# Tuning a helical minibinder against TsaB

The target was TsaB from Ponticaulis, the type 1 dimerization subunit of the tRNA (adenosine(37)-N6)-threonylcarbamoyltransferase complex.

Target sequence: MITLGVHTAGGFCDVAILDGPRLIGHAREEMKRGHDARLPLLTQSAAQLAGIKLDQLDCVAVCVGPGSFTGIRVGVAFARGLALANSVQAVGVTSLEAMCADIAPDQSVLAVIPAKLRPPDQTFWSQQITGDETGDPTEEPLGSVLEIARQPLHLVTTSQGADILGAHISLSEVQVIDPTAESLARYSLKSGFKPRSPGPVYVREPDATPAKPLI

Starting binder, 63 residues: NEHIRRQIKAKEARVARLNREVTKVYVEGQGEPVRMEAEMKDLQKQIEKTLDEIVALEKELAQ

Folding the sequences together gives this model.
């Protein structure tokens, strides 16, 4: 099973190629204006490293957000176009699900990542995850996340999220995982390539423009 | 081999342009899904062909 992971919702344009759970190719570049247009070149670099051609893919897994509005659209359009051209399935995975590839099937976690960074308006995107069954992402104030972090609930966050939370509380029970194209692809294998509902996951609406389906 | 480098740059620019068109076709084509998917598939095949041409030129440059 050869899976391409595509993650363009964050600070990187990130691609990974897995053979089953094993990473066989990878390419990543920092997200800059117009850099998302390099996604096909990065994917070719990862394929060359893996020693495969793109027509050998069995599935394309793509991050559907939450995150960069423009980055999500570019990533999903690319993944969908590639899947169509090679007659394979495209599967959507949230930024929060991408953090949870190694969570046991009977374990339940709340995944959180920073959304708004400036005090006092700091917020997190959050999603409840139990194996391959997931809630919808929501946006939570910092104060709400801090109350949850004090409870005996399994909380997963990014390095940046841990820095923010660690300024307020002890993090002895908080697991730190940064999402990647690799972890996203691995999560899709665990979930059995279940199609996500159409469209990007918009926890916060864009100014004046309603969310539209992407997949 | 400055001529080869110029060809690579031109083909990289073509790939970027085609990928922006894939995104545009996806976003704008929601009301015409059969046509949208056909256009996305065709654009992606053009991308893959152009990527193969870049790889071939890079191999020439390395010789």
């Amino acid at each position: 099973m050869i899976t391409l992971g595509v993650h363009t919702a964050g600070g990187f344009c990130d691609v990974a190629i897995l053979d089953g759970p094993r990473l066989i190719g990878h390419a990543r570049e920092e997200m800059k204006r117009g850099h998302d247009a390099r996604l096909p070149l990065l994917t070719q670099s990862a394929a060359q490293l893996a020693g495969i051609k793109l027509d050998q893919l069995d599935c394309v897994a793509v991050c559907v957000g939450p995150g960069s509005f423009t980055g999500i659209r570019v990533g999903v359009a690319f993944a969908r176009g590639l899947a169509l051209a090679n007659s394979v399935q495209a599967v959507g995975v949230t930024s929060l699900e991408a953090m949870c590839a190694d969570i046991a099937p009977d374990q339940s976690v709340l995944a959180v990542i920073p959304a708004k960074l400036r005090p006092p308006d700091q917020t997190f995107w959050s999603q409840q995850i139990t194996g391959d069954e997931t809630g919808d992402p929501t946006e939570e104030p910092l104060g709400s996340v801090l109350e949850i972090a004090r409870q005996p609930l399994h909380l997963v966050t990014t390095s940046q999220g841990a820095d923010i939370l660690g300024a307020h509380i002890s993090l002895s029970e908080v697991q730190v995982i940064d999402p990647t194209a690799e972890s996203l692809a691995r999560y899709s294998l665990k979930s059995g390539f279940k199609p996500r509902s159409p469209g990007p996951v918009y926890v916060r609406e864009p100014d004046a423009t309603p969310a539209k389906p992407l997949i | 081999n400055e001529h080869i480098r110029r060809q690579i740059k031109a083909k990289e620019a073509r790939v970027a342009r085609l990928n922006r068109e894939v995104t545009k076709v996806y976003v704008e084509g929601q009301g015409e899904p059969v046509r949208m998917e056909a256009e996305m598939k065709d654009l992606q095949k053009q991308i893959e062909k152009t990527l193969d041409e870049i790889v071939a030129l890079e191999k020439e440059l390395a010789q």

The site was mostly helical. One stretch of the target, from Arg73 to Asn86, offered small residues such as Ala77, Gly81 and Ala85 among larger nonpolar ones, along with the positive charge of Arg80. A neighboring patch held the target's Pro40, Leu41 and Gln44. The binder laid two helices across this surface.

All structures here were computed, and each outcome reflects a prediction model's rating of the interface rather than a measurement. A script made each design by changing the parent sequence, meaning the best sequence found up to that point.

## The first helix against Val74 and Ala77 of the target

The first design carried Tyr26Trp. The binder's Tyr26 lay against target residues Val76, Ala77 and Arg80 and hydrogen-bonded to the backbone of the target's Ile215. With tryptophan, the modelled interaction got much weaker. The binder could no longer be placed reliably, so any explanation is tentative, but the larger ring may not have fitted where tyrosine did.

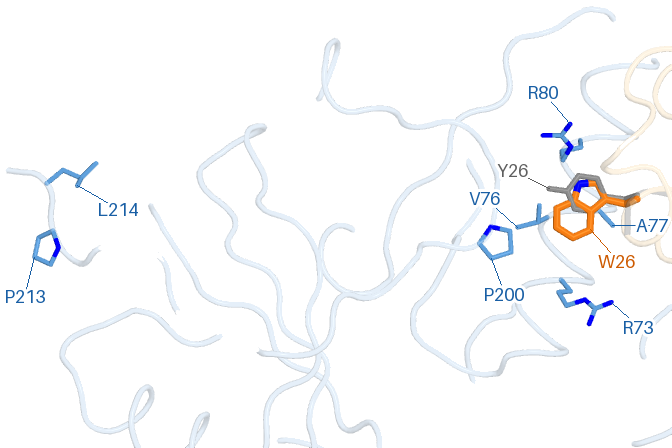
Tyr26Trp, with the old side chain in gray, the new one in orange, and target residues including Val76, Ala77 and Arg80 in blue. Here and below, any dashes link polar atoms that lie close in one sampled model; the text follows the consensus of the predictions, so the two can differ.

About one turn earlier in the same helix, Thr23Phe replaced a small residue that touched the target's Val74. This design was predicted to bind far more weakly, and its position on the target was uncertain. A rigid aromatic ring probably needed more room than the threonine left behind.

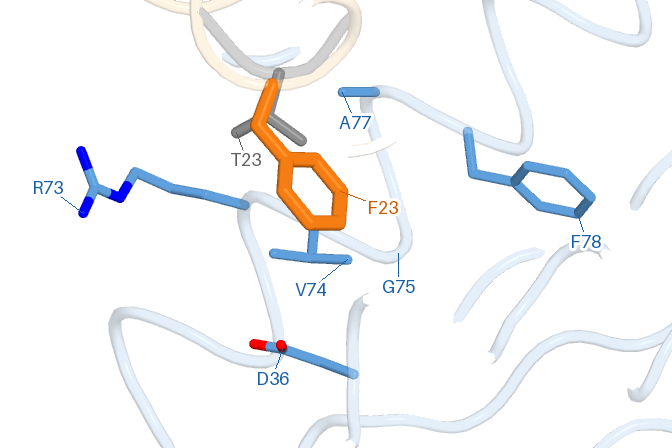
Thr23Phe, superimposed on the parent's pose, near target residues Asp36, Arg73, Val74 and Ala77.

Tyr26Glu put a negative charge in place of the ring that rested on the target's Val76, Ala77 and Arg80. Predicted binding weakened sharply, and no dependable bound arrangement emerged. Glutamate can pair with arginine, but it was presumably a poor cover for the nonpolar valine and alanine.

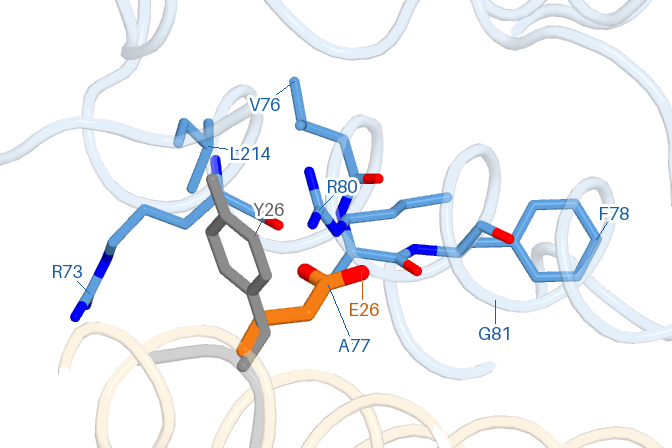
Tyr26Glu, overlaid on the parent's pose, with the target's Val76, Ala77 and Arg80.

## Both helices around Ala77 and Gly81 of the target

On the binder's second helix, Gln44Tyr changed a residue that lay over the target's Gly81, Leu82 and Ala85. The modelled interaction stayed about the same, and the change was not kept. Tyrosine held those contacts and also reached the target's Phe78, but binder Leu51 lost touch with target Pro40, as did binder Val55 with target Gln44. The gain and losses may have cancelled out.

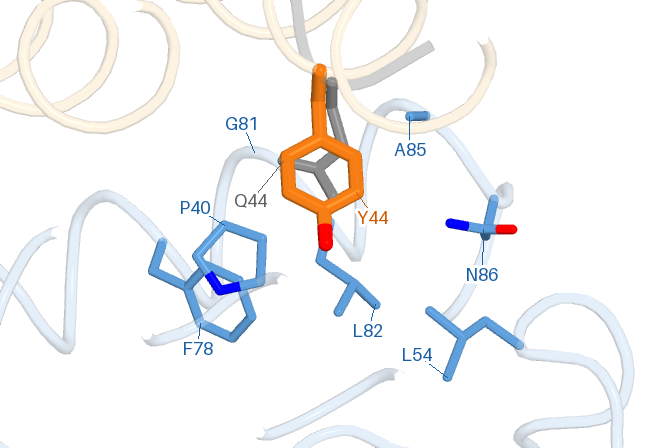
The binder's Gln44Tyr beside target residues Phe78, Gly81, Leu82 and Ala85.

Gln44Asn kept the amide of the same binder residue but shortened it by one carbon. The result was a far weaker modelled interaction, with no trustworthy placement of the binder. Reach seemed to matter here, perhaps because the target's Gly81 has no side chain to meet a short residue halfway.

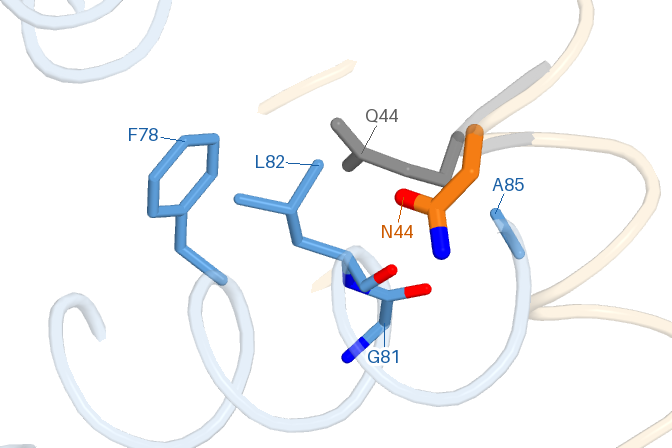
The binder's Gln44Asn, laid onto the parent's pose, facing target residues Phe78, Gly81, Leu82 and Ala85.

Met40Ile, also on the second helix, exchanged one nonpolar residue for another where the binder met the target's Ala77, Arg80 and Gly81. The design was predicted to bind much more weakly, and the model could not settle on a complex. Isoleucine branches close to the backbone, so it probably could not follow the path of the longer, flexible methionine.

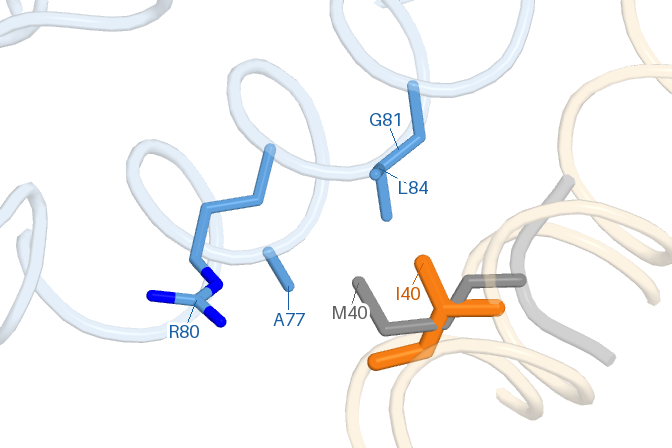
Met40Ile with the target's Ala77, Arg80, Gly81 and Leu84.

Back on the first helix, Tyr26Ile offered a branched hydrocarbon to the tyrosine's partners on the target, Val76, Ala77 and Arg80. The modelled interaction became far weaker, leaving no reliable contacts to inspect. Nonpolar character alone was apparently no substitute for tyrosine's length, flat ring and hydroxyl group.

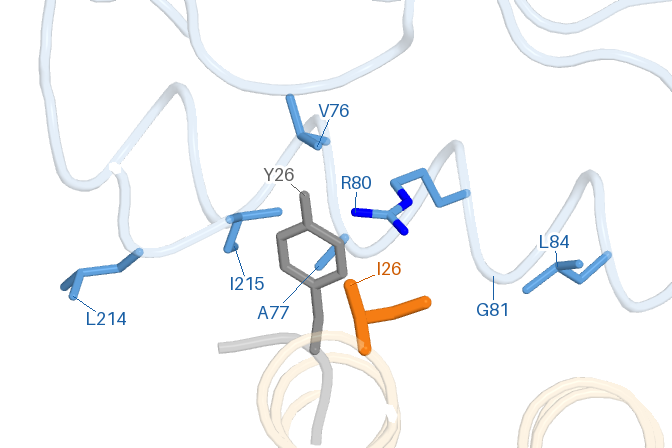
Tyr26Ile near target residues Val76, Ala77, Arg80 and Ile215.

Val22Leu added one carbon to a first-helix residue that touched the target's Ala77. This design was predicted to bind far more tightly and became the parent sequence. Leucine still touched Ala77, while binder Met40 lost its contact with target Gly81, so the contacts do not explain the gain. The longer side chain may simply have filled the space better.

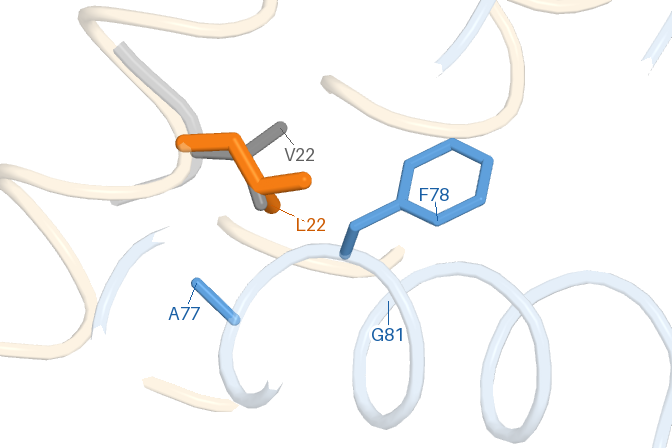
Val22Leu next to the target's Ala77, Phe78 and Gly81.

## Along the second helix

With Leu22 in place, Glu37Lys reversed the charge of a binder residue that formed a salt bridge with the target's Arg80 and leaned on its Leu84. The modelled interaction weakened greatly. Lysine kept the Leu84 contact but lost the salt bridge, which suggests that the charge pairing was the valuable part. Repulsion from Arg80 may have added to the cost.

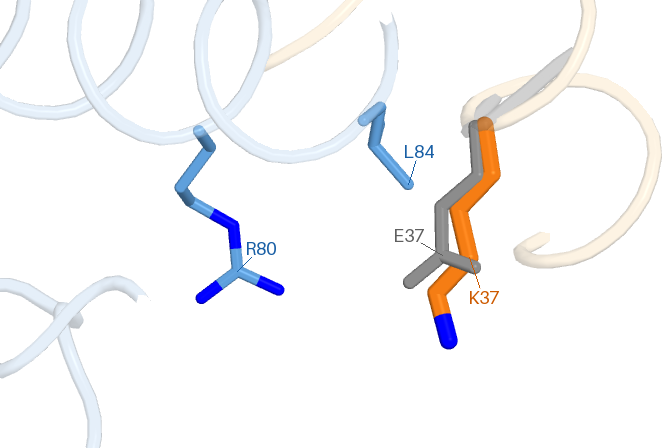
Glu37Lys opposite target residues Arg80 and Leu84.

Gln44His brought an imidazole ring to the binder position over the target's Gly81, Leu82 and Ala85. Much weaker binding was predicted, and the binder's placement was unclear. A compact polar ring may have lacked both the flexibility of glutamine and the long nonpolar face of tyrosine.

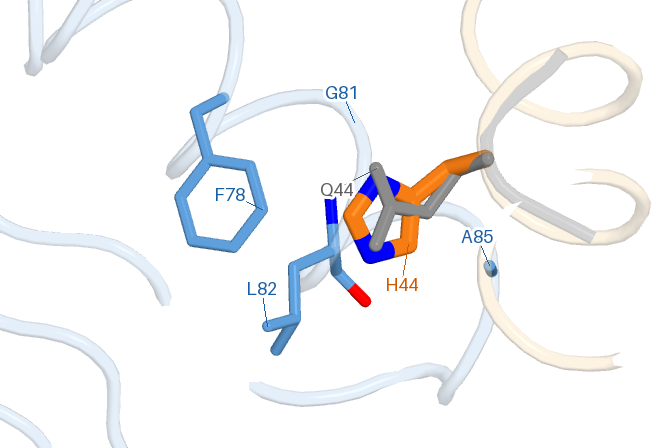
The binder's Gln44His with the target's Phe78, Gly81, Leu82 and Ala85.

Gln44Met replaced the same glutamine with an unbranched, nonpolar side chain. The modelled interaction got stronger, and Met44 joined Leu22 in the parent sequence. Methionine retained the target's Gly81, Leu82 and Ala85 and added Phe78, without the losses elsewhere that had accompanied tyrosine. Its reach and flexibility likely let it settle into this greasy patch without disturbing the helix.

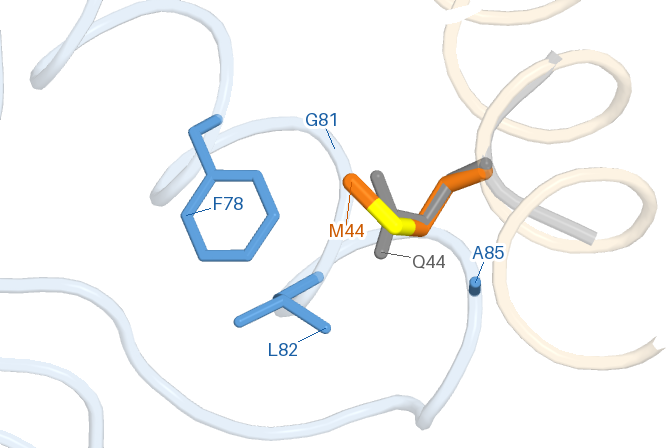
The binder's Gln44Met among target residues Phe78, Gly81, Leu82 and Ala85.

Near the binder's C-terminus, Glu58Met changed a residue that only grazed the target's Gln48. Predicted binding was essentially unchanged, and the parent sequence stayed as it was. Methionine found no consistent partner, probably because the position lay too far out on the rim.

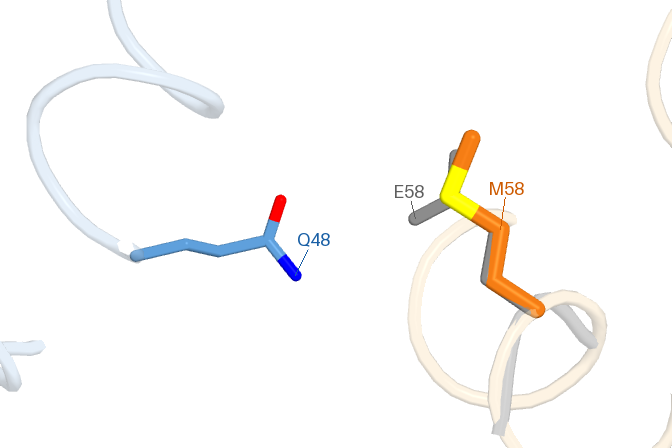
Glu58Met and the target's Gln48.

Leu51Glu introduced a charge where the binder's leucine nestled against the target's Pro40, Leu41 and Gln44. This made the modelled interaction far weaker and left the bound geometry in doubt. Pressing a carboxylate against proline and leucine would strip away its water with no opposite charge in return, a plausible cause of the loss.

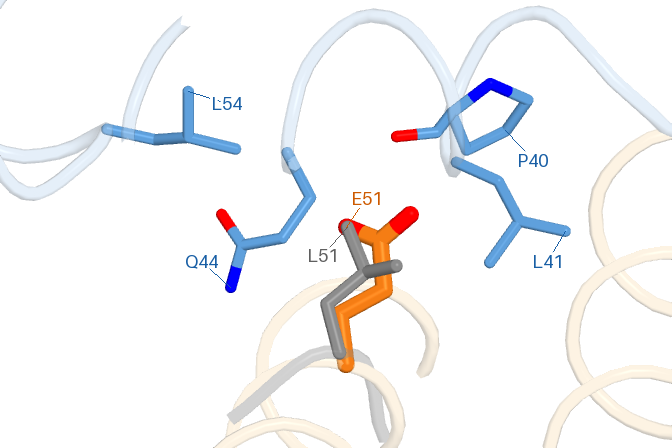
Leu51Glu, superimposed on the parent's pose, with target residues Pro40, Leu41, Gln44 and Leu54.

Lys45Val shortened a binder side chain that rested on the target's Ala85 and removed its charge. The design was predicted to bind about as tightly as the parent sequence and was not carried forward. Valine only brushed Ala85, suggesting that neither close contact nor a positive charge contributed much here.

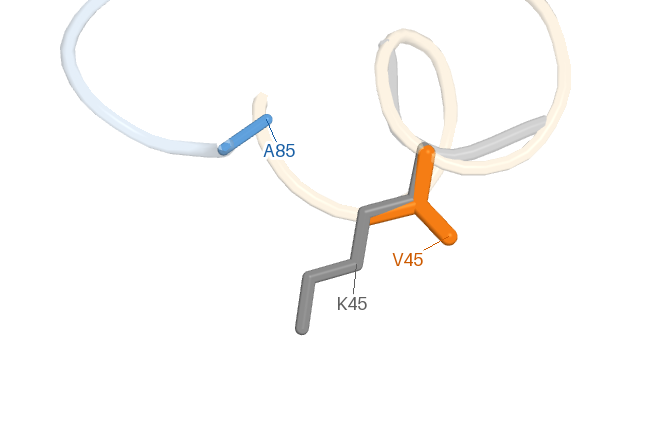
Lys45Val beside the target's Ala85.

## Across the target helix from Arg73 to Ala85

On the binder's first helix, Thr23Met placed a long, flexible residue where threonine touched the target's Val74. The modelled interaction got weaker. Yet methionine reached the target's Arg73 and Ala77 as well as Val74, and binder residues Val15 and Glu48 gained contacts with target Leu41 and Leu82, respectively. These additions do not account for the decline, although the earlier phenylalanine result also pointed to a preference for something small.

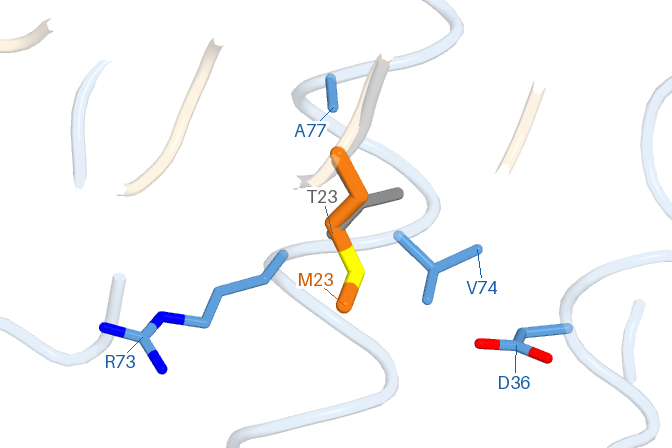
Thr23Met with target residues Asp36, Arg73, Val74 and Ala77.

Tyr26Met swapped the ring lying on the target's Val76, Ala77 and Arg80 for a flexible chain. The binder was predicted to bind far more weakly. It also adopted a different pose, in which Met26 touched the target's Pro40, Thr43, Leu54 and Phe78 and made a backbone hydrogen bond to its Gln44. The shift suggests that tyrosine had helped set the orientation of the whole binder.

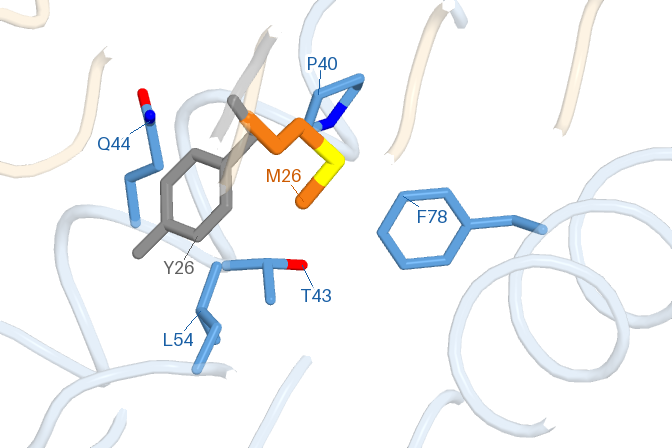
Tyr26Met, with the parent binder laid onto the new pose, near target residues Pro40, Thr43, Gln44, Leu54 and Phe78.

On the second helix, Lys45Leu put a nonpolar residue in place of the lysine that touched the target's Ala85. The modelled interaction held roughly steady, so lysine stayed. Leucine preserved the Ala85 contact, but its extra hydrophobicity apparently had little to work with there.

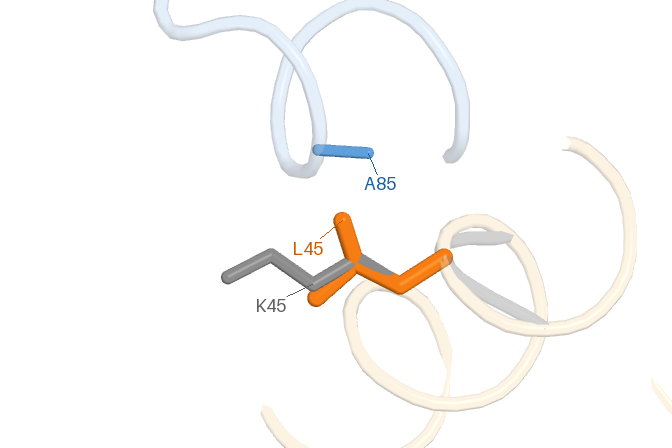
Lys45Leu next to the target's Ala85.

## The whole interface

The best design was Val22Leu + Gln44Met, which was predicted to bind far more tightly than the starting binder and had a confidently modelled interface.

Final sequence: NEHIRRQIKAKEARVARLNRELTKVYVEGQGEPVRMEAEMKDLMKQIEKTLDEIVALEKELAQ

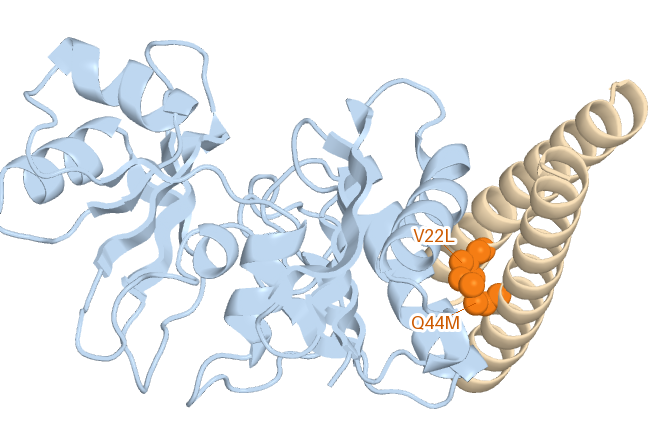
The final complex, with the target in pale blue, the binder in pale orange, and the side chains from Val22Leu + Gln44Met as orange spheres.

The predictions favored well-fitted side chains over the target's small Ala77 and Gly81. On the binder, that meant leucine at 22, tyrosine at 26, and long, flexible, nonpolar methionines at 40 and 44. Around this core, they favored a small residue such as threonine at 23, a negative charge at 37 to pair with the target's Arg80, and a nonpolar leucine at 51 against the target's Pro40 and Leu41. The nonpolar replacements tried at binder positions 45 and 58 made little difference.

The same predictions argued against bulk at binder position 23, branching near the backbone at 40, compact polar residues at 44, a positive charge at 37 and a negative one at 51. Every replacement tried for Tyr26 was costly in the model. Extra contacts alone were a poor guide, and the predicted gains came from modest changes in length or polarity at positions already facing the target.